User: The target is a DUF1801 domain-containing protein from Alphaproteobacteria.

Target sequence: MAYEAKTKATEVEVDAFVAGSAKPEDGALLCALMHRVSGLEPKMWGPSIVGFGSRTYDLAGGKQGETLAMGFAPRKGALVLYLAHATGWEQRLARLGKHSTGKGCLYINKLADVDANVLEELLRAAWAARETAAV

Starting binder: SKEERRLQRRKNLLARAIAKFKAGLDDFVEAVRKGSINEEEARRQFLSLAKMLYHIGVFYEYIREKERRLRQ

A model of the two together, with the target as the first chain:
């Protein structure tokens, strides 16, 4: 029955989406890095967000919502990263390299602008904090 | 199969990422040879290339993992 089939179809959509996006090479690299960190296959969240894992959160009236745990969107001007803000967030950003932030998101123009080890540290900390910290 | 097509798409993207890295490396080498780049710029560009090479390595390992799973 049904649930597992949706997950598999989502993987097909991610590869095609990234290849056709504004940042296909960097998108593929970041997707592989997030897979390495999470151990999970990506799926599409909406029309433009590549997501790894999920978490639930409480809504009014005792209902629960679901959102991605970690992910990115390959946009024309930047890779937009959706990461939980773990302890040490500001310190890691100071070491990361060229970036900007806004509305809780991290923006990186291209992966060549940032320290790959610091980026992986940031992703691993965000992944570890995914159940308790805001995206 | 679907999995073989996904693997080929990833390999194509890897090749594109490598080609961009190679072009950037060639440009850097030419700039150093001509003396058209100062020390600060050279350090920045060299470190940028090293960052890209690291990411390419991660992607290569991911592709190898998928190949092994496909053959199991």
């Amino acid at each position: 029955m049904a649930y597992e089939a949706k997950t598999k179809a989502t993987e097909v959509e991610v590869d095609a989406f990234v290849a056709g996006s504004a940042k296909p090479e960097d998108g593929a690299l970041l997707c592989a890095l997030m897979h390495r960190v999470s151990g999970l296959e990506p799926k599409m969240w909406g029309p433009s967000i590549v997501g790894f894992g999920s978490r639930t959160y409480d809504l009014a009236g005792g209902k629960q919502g679901e959102t991605l745990a970690m992910g990115f969107a390959p946009r024309k001007g930047a890779l937009v990263l959706y990461l939980a803000h773990a302890t040490g967030w500001e310190q890691r950003l100071a070491r990361l390299g060229k970036h900007s932030t806004g509305k809780g998101c991290l923006y990186i123009n291209k992966l060549a602008d940032v320290d790959a080890n610091v980026l992986e540290e940031l992703l691993r900390a965000a992944w570890a904090a995914r159940e308790t910290a805001a995206v | 199969s679907k999995e073989e097509r996904r693997l080929q798409r990833r390999k194509n993207l890897l090749a594109r990422a490598i080609a961009k890295f190679k072009a950037g490396l060639d440009d850097f080498v030419e700039a150093v040879r001509k003396g058209s780049i100062n020390e600060e710029e050279a350090r920045r560009q060299f470190l940028s290339l090293a960052k890209m090479l690291y990411h390419i390595g991660v992607f290569y390992e991911y592709i190898r993992e998928k190949e092994r799973r496909l053959r199991q």

Every structure and binding outcome here comes from computation rather than experiment.

What does Phe59Gln do to the binder?

Expert: Phe59, on the binder's second helix, rests against the target's Ala28, Leu29 and Ala32. The mutation is expected to hurt, so the starting design remains the parent. The variant cannot be placed reliably on the target, but a polar amide is probably a poor substitute for a ring covering this nonpolar patch.

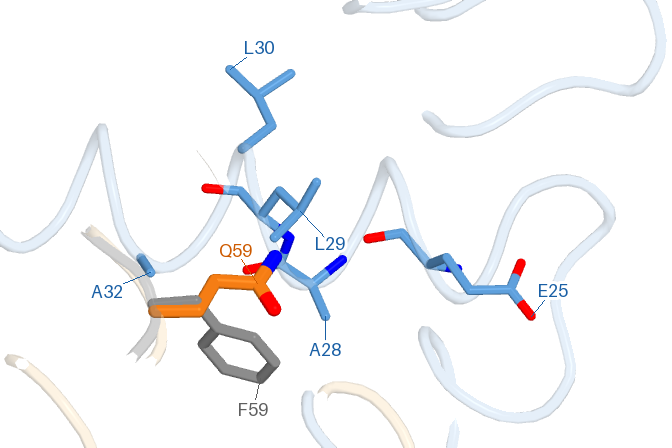
Phe59Gln is overlaid on the parent's pose, with the old side chain gray, the new one orange, and target residues including Ala28, Leu29 and Ala32 blue. Here and below, any dashes link polar atoms that lie close in one sampled model; only those that persist from model to model count as bonds in the text.

User: What about Arg10Tyr, on the first helix?

Expert: Arg10 forms a salt bridge with the target's Asp15. This variant is a better predicted binder and becomes the parent. Tyr10 lies against Asp15, while the binder's Arg9 picks up a salt bridge to that same residue. The benefit may come from adding a broad packing surface while a neighbor takes over the charge pairing.

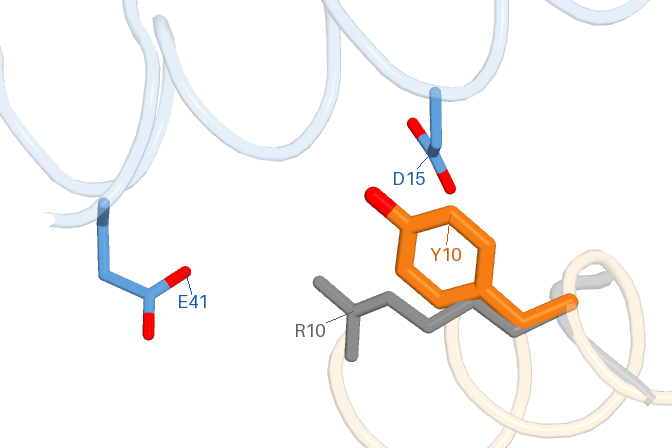
Arg10Tyr is shown with the target's Asp15 and Glu41.

User: How does Leu13Pro fare?

Expert: Leu13 reaches from the first helix to the target's Ala19, Pro24 and Ala28. Proline brings a large predicted loss, with no dependable bound arrangement. It lacks the backbone amide hydrogen that a helix needs, so it likely distorts this part of the binder.

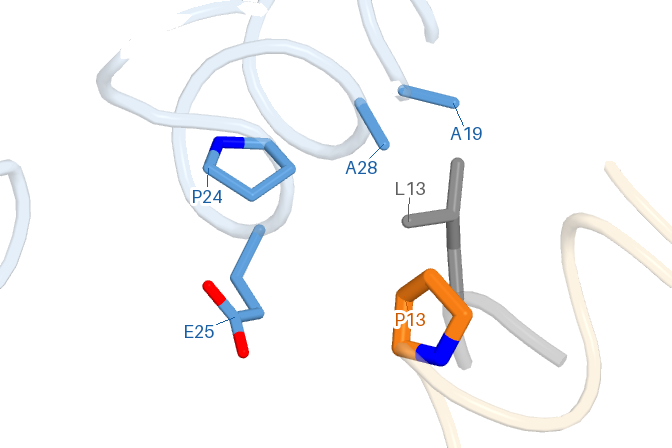
Leu13Pro appears beside target residues Ala19, Pro24, Glu25 and Ala28.

User: And Met52Tyr?

Expert: In the parent, Met52 on the second helix touches the target's Ala112. The mutation is expected to help greatly, and it is carried forward with Tyr10. Tyr52 settles against the target's Leu29, although binder Glu61 loses its salt bridge to target Arg36. A rigid aromatic ring plausibly covers the hydrophobic leucine better than flexible methionine does.

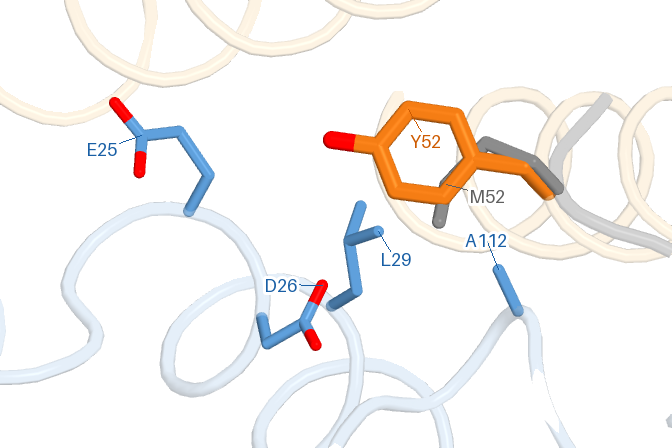
Met52Tyr is drawn with the target's Glu25, Asp26, Leu29 and Ala112.

User: What happens with Tyr10Arg in this new parent?

Expert: Tyr10 leans on the target's Asp15, and restoring arginine makes a far poorer predicted binder. Arg10 regains its salt bridge to Asp15, but the binder's Arg9 loses its own, and binder Arg6 no longer touches that aspartate. This suggests that the arginines compete for one carboxylate, whereas tyrosine complements its neighbors.

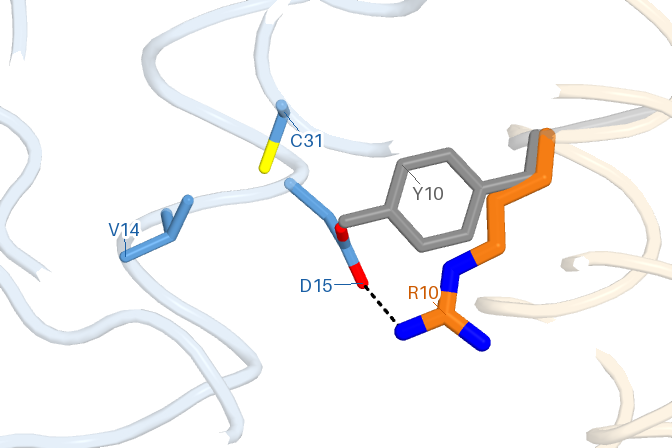
Tyr10Arg is shown near target residues Val14, Asp15 and Cys31.

User: What does Arg6Lys change?

Expert: Arg6, early in the first helix, also sits against the target's Asp15. Predicted binding is essentially unchanged, and the parent keeps arginine. Lys6 holds that contact and adds a salt bridge to target Glu13. The binder's Lys2 also pairs with Glu13, and its Tyr62 gains packing against target Glu41. These additions bring no clear benefit, so either long, positive side chain seems adequate.

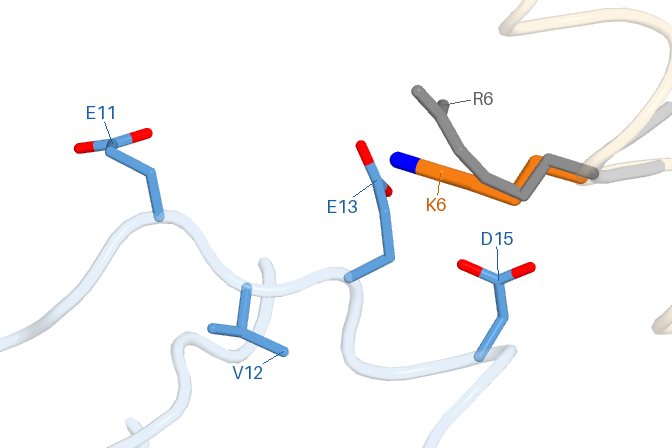
Arg6Lys appears with the target's Glu11, Val12, Glu13 and Asp15.

User: How about Tyr10Ala?

Expert: This removes the ring that meets the target's Asp15, and the predicted loss is large. Ala10 makes no lasting contact with the target. A methyl group is probably too short to span the gap, which implies that tyrosine contributes more than just the absence of arginine's charge.

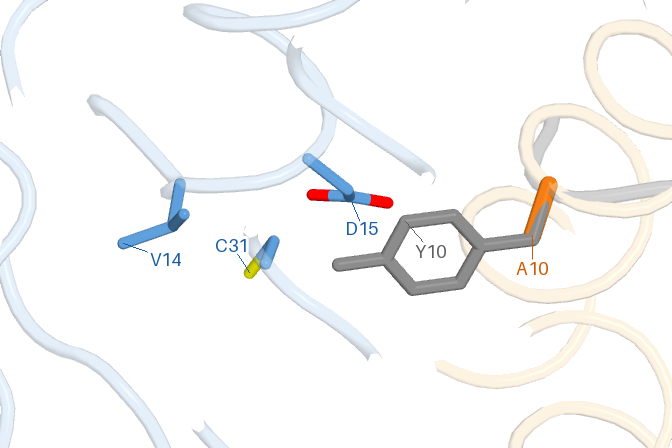
Tyr10Ala is drawn alongside target residues Val14, Asp15 and Cys31.

User: What is the prediction for Tyr62Arg?

Expert: Tyr62, on the second helix, lies against the target's Ala32 and His35 and hydrogen-bonds to its Glu41. Arginine is expected to hurt badly, and the variant has no trustworthy pose. Although arginine could in principle pair with Glu41, it likely cannot replace a flat ring that both covers the surface and positions a hydroxyl.

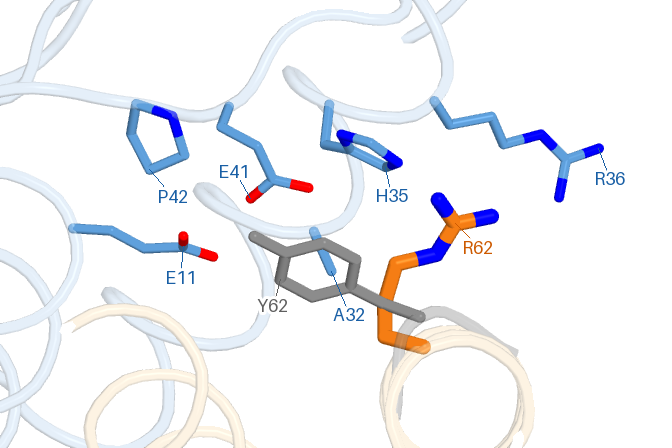
Tyr62Arg is superimposed on the parent's pose, among target residues including Ala32, His35, Arg36 and Glu41.

User: And Val58Tyr?

Expert: Val58, on the second helix, nestles against the target's Ala32, Leu33 and Arg36. The variant is a much poorer predicted binder. Its placement is too uncertain to assign contacts, but tyrosine may simply be too bulky for a spot that accommodates valine.

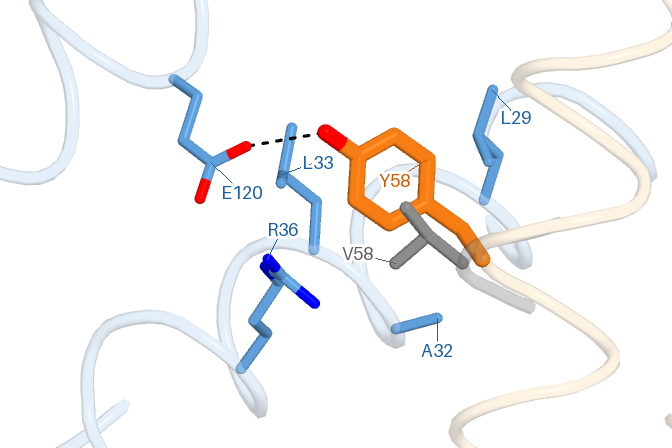
Val58Tyr is shown with the target's Leu29, Ala32, Leu33, Arg36 and Glu120.

User: What about Val58Leu at the same position?

Expert: The comparison is again with valine touching the target's Ala32, Leu33 and Arg36. Leucine gives a predicted loss, though a smaller one than tyrosine. Leu58 retains only the contact with Arg36. Hydrophobicity alone therefore seems insufficient, and valine's compact shape probably fits better than either larger side chain.

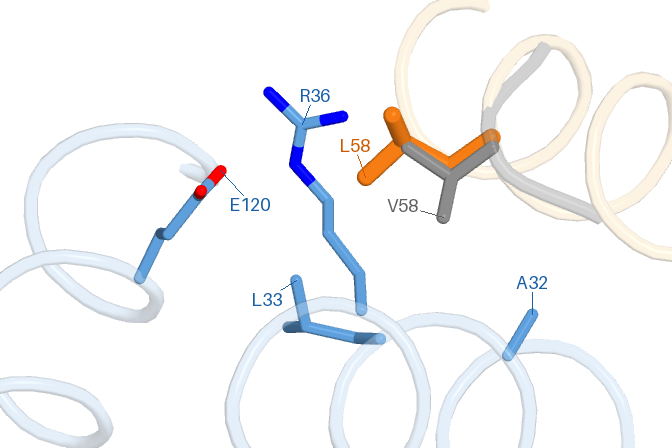
Val58Leu appears beside target residues Ala32, Leu33, Arg36 and Glu120.

User: How does Tyr10Val compare with the parent?

Expert: The parent's Tyr10 rests on the target's Asp15, and replacing it with valine is expected to hurt severely. No reliable pose emerges. Valine lacks the ring's reach and is less favorable in a helix. Taken with arginine and alanine, this points to a preference for a broad aromatic side chain here.

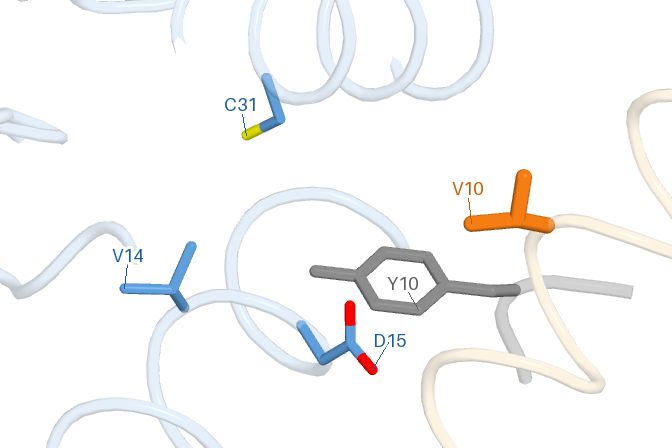
Tyr10Val is drawn with the target's Val14, Asp15 and Cys31.

User: What does Lys20Tyr do?

Expert: Lys20, on the first helix, lies along the target's Glu25 and forms a salt bridge with it. The result is a large predicted loss. Tyr20 gives up Glu25 and only grazes the target's Lys110. The likely cost is the charge pairing, which a neutral ring cannot supply.

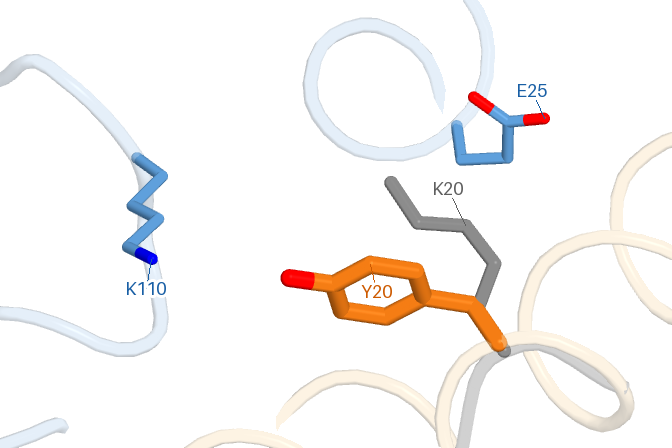
Lys20Tyr is shown near target residues Glu25 and Lys110.

User: And Tyr52Leu?

Expert: Tyr52 covers the target's Leu29. The leucine variant is a poorer predicted binder, so tyrosine stays. Leu52 makes only glancing contact with the target's Leu29 and Ala112. Like methionine, it is hydrophobic but apparently covers this surface less well than the larger ring.

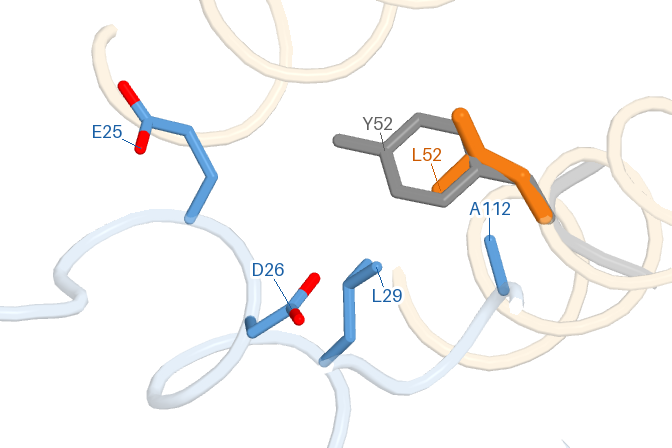
Tyr52Leu appears with the target's Glu25, Asp26, Leu29 and Ala112.

User: What happens with Lys51Asn?

Expert: Lys51, on the second helix, touches Val114 and Asp115 in a target loop. Asparagine yields a large predicted gain and joins Tyr10 and Tyr52 in the parent. Asn51 hydrogen-bonds to the target backbone at Val114 and Ala116 and sits against Asp115 and Ala116. Farther along, binder Tyr62 gains packing with target Glu41. The short amide, able to both donate and accept hydrogen bonds, probably matches this exposed backbone better than a long, mobile lysine.

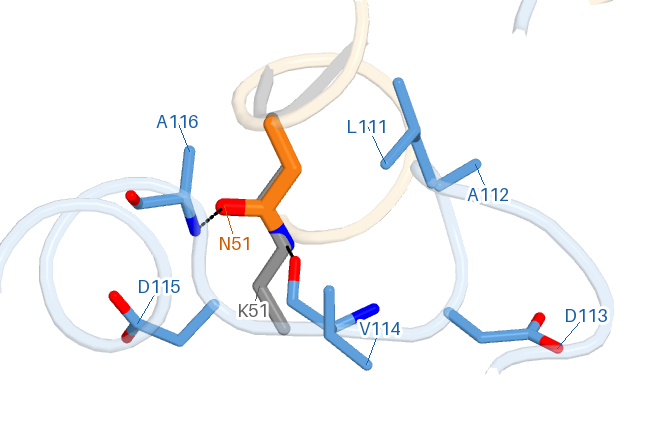
Lys51Asn is drawn beside the target stretch from Leu111 to Ala116.

User: How about Leu13Val?

Expert: Leu13 still contacts the target's Ala19, Pro24 and Ala28. The variant is predicted to bind about as well as the parent, which retains leucine. Val13 touches target Glu25 instead. The binder's Arg9 trades its packing against target Asp15 and Ala19 for a salt bridge with Glu13, and binder Tyr62 loses its packing against target Glu41. These shifts may roughly cancel, and the tolerance for valine fits the idea that proline's problem lies in the backbone.

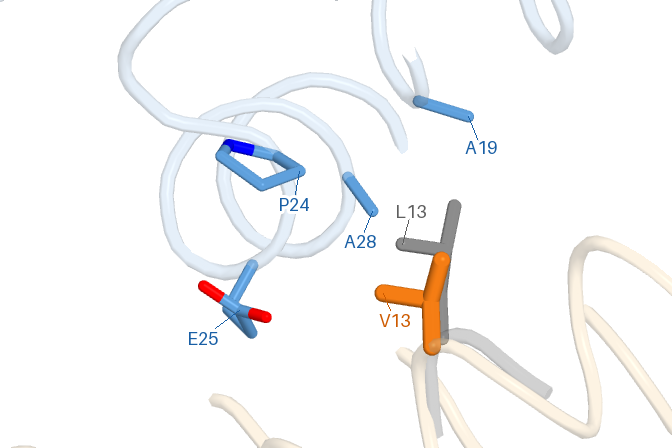
Leu13Val is shown with target residues Ala19, Pro24, Glu25 and Ala28.

User: What is the effect of Arg69Glu?

Expert: Arg69, near the end of the second helix, forms a salt bridge with the target's Glu41. Reversing the charge is predicted to be roughly neutral, and the parent is kept. Glu69 has no persistent target contact, and binder Tyr62 loses its packing against Glu41. The contacts do not explain why these losses cost so little.

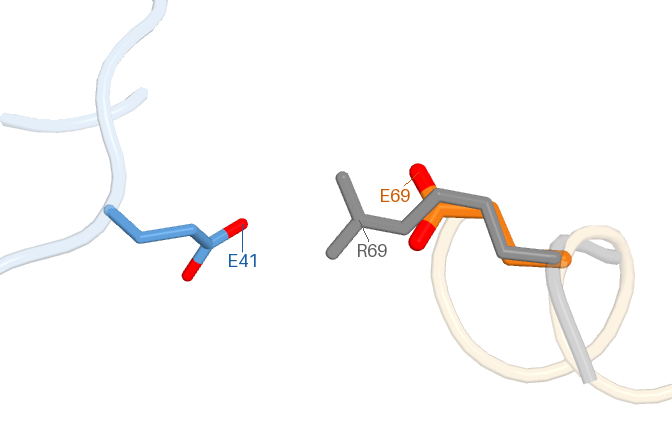
Arg69Glu appears with the target's Glu41.

User: Which design comes out best overall?

Expert: It is Arg10Tyr/Lys51Asn/Met52Tyr, a far better predicted binder than the starting design, with a confidently modelled interface.

Its sequence: SKEERRLQRYKNLLARAIAKFKAGLDDFVEAVRKGSINEEEARRQFLSLANYLYHIGVFYEYIREKERRLRQ

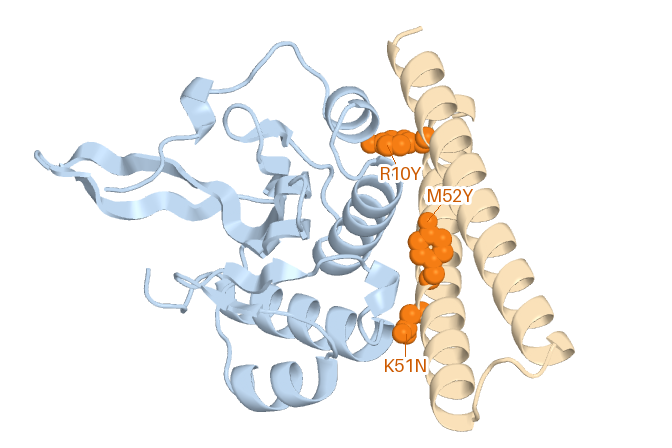
The whole complex has the target in pale blue and the binder in pale orange, with the Arg10Tyr/Lys51Asn/Met52Tyr side chains as orange spheres.

User: What does this target want from a binder?

Expert: The predictions favor a second helix that fits closely over the target's nonpolar patch of Ala28, Leu29, Ala32 and Leu33. On the binder, that means aromatic rings at 52 and 59, a compact valine at 58, and a tyrosine at 62 that also hydrogen-bonds to target Glu41. Asparagine at 51 suits the target backbone at Val114 and Ala116. The binder's Tyr54 and His55 also contact this face, though no variant tests them.

On the first helix, the predictions favor tyrosine at 10 against target Asp15, with binder Arg9 supplying the countercharge, and a positive side chain at 20 for target Glu25. There is more freedom elsewhere, since lysine at 6, valine at 13 and glutamate at 69 each leave predicted binding about level.

They argue against proline at 13, larger side chains at 58, losing the charge at 20, and giving up the rings at 10, 52, 59 or 62. Although the site has many acidic residues, an extra salt bridge does not by itself mean stronger predicted binding.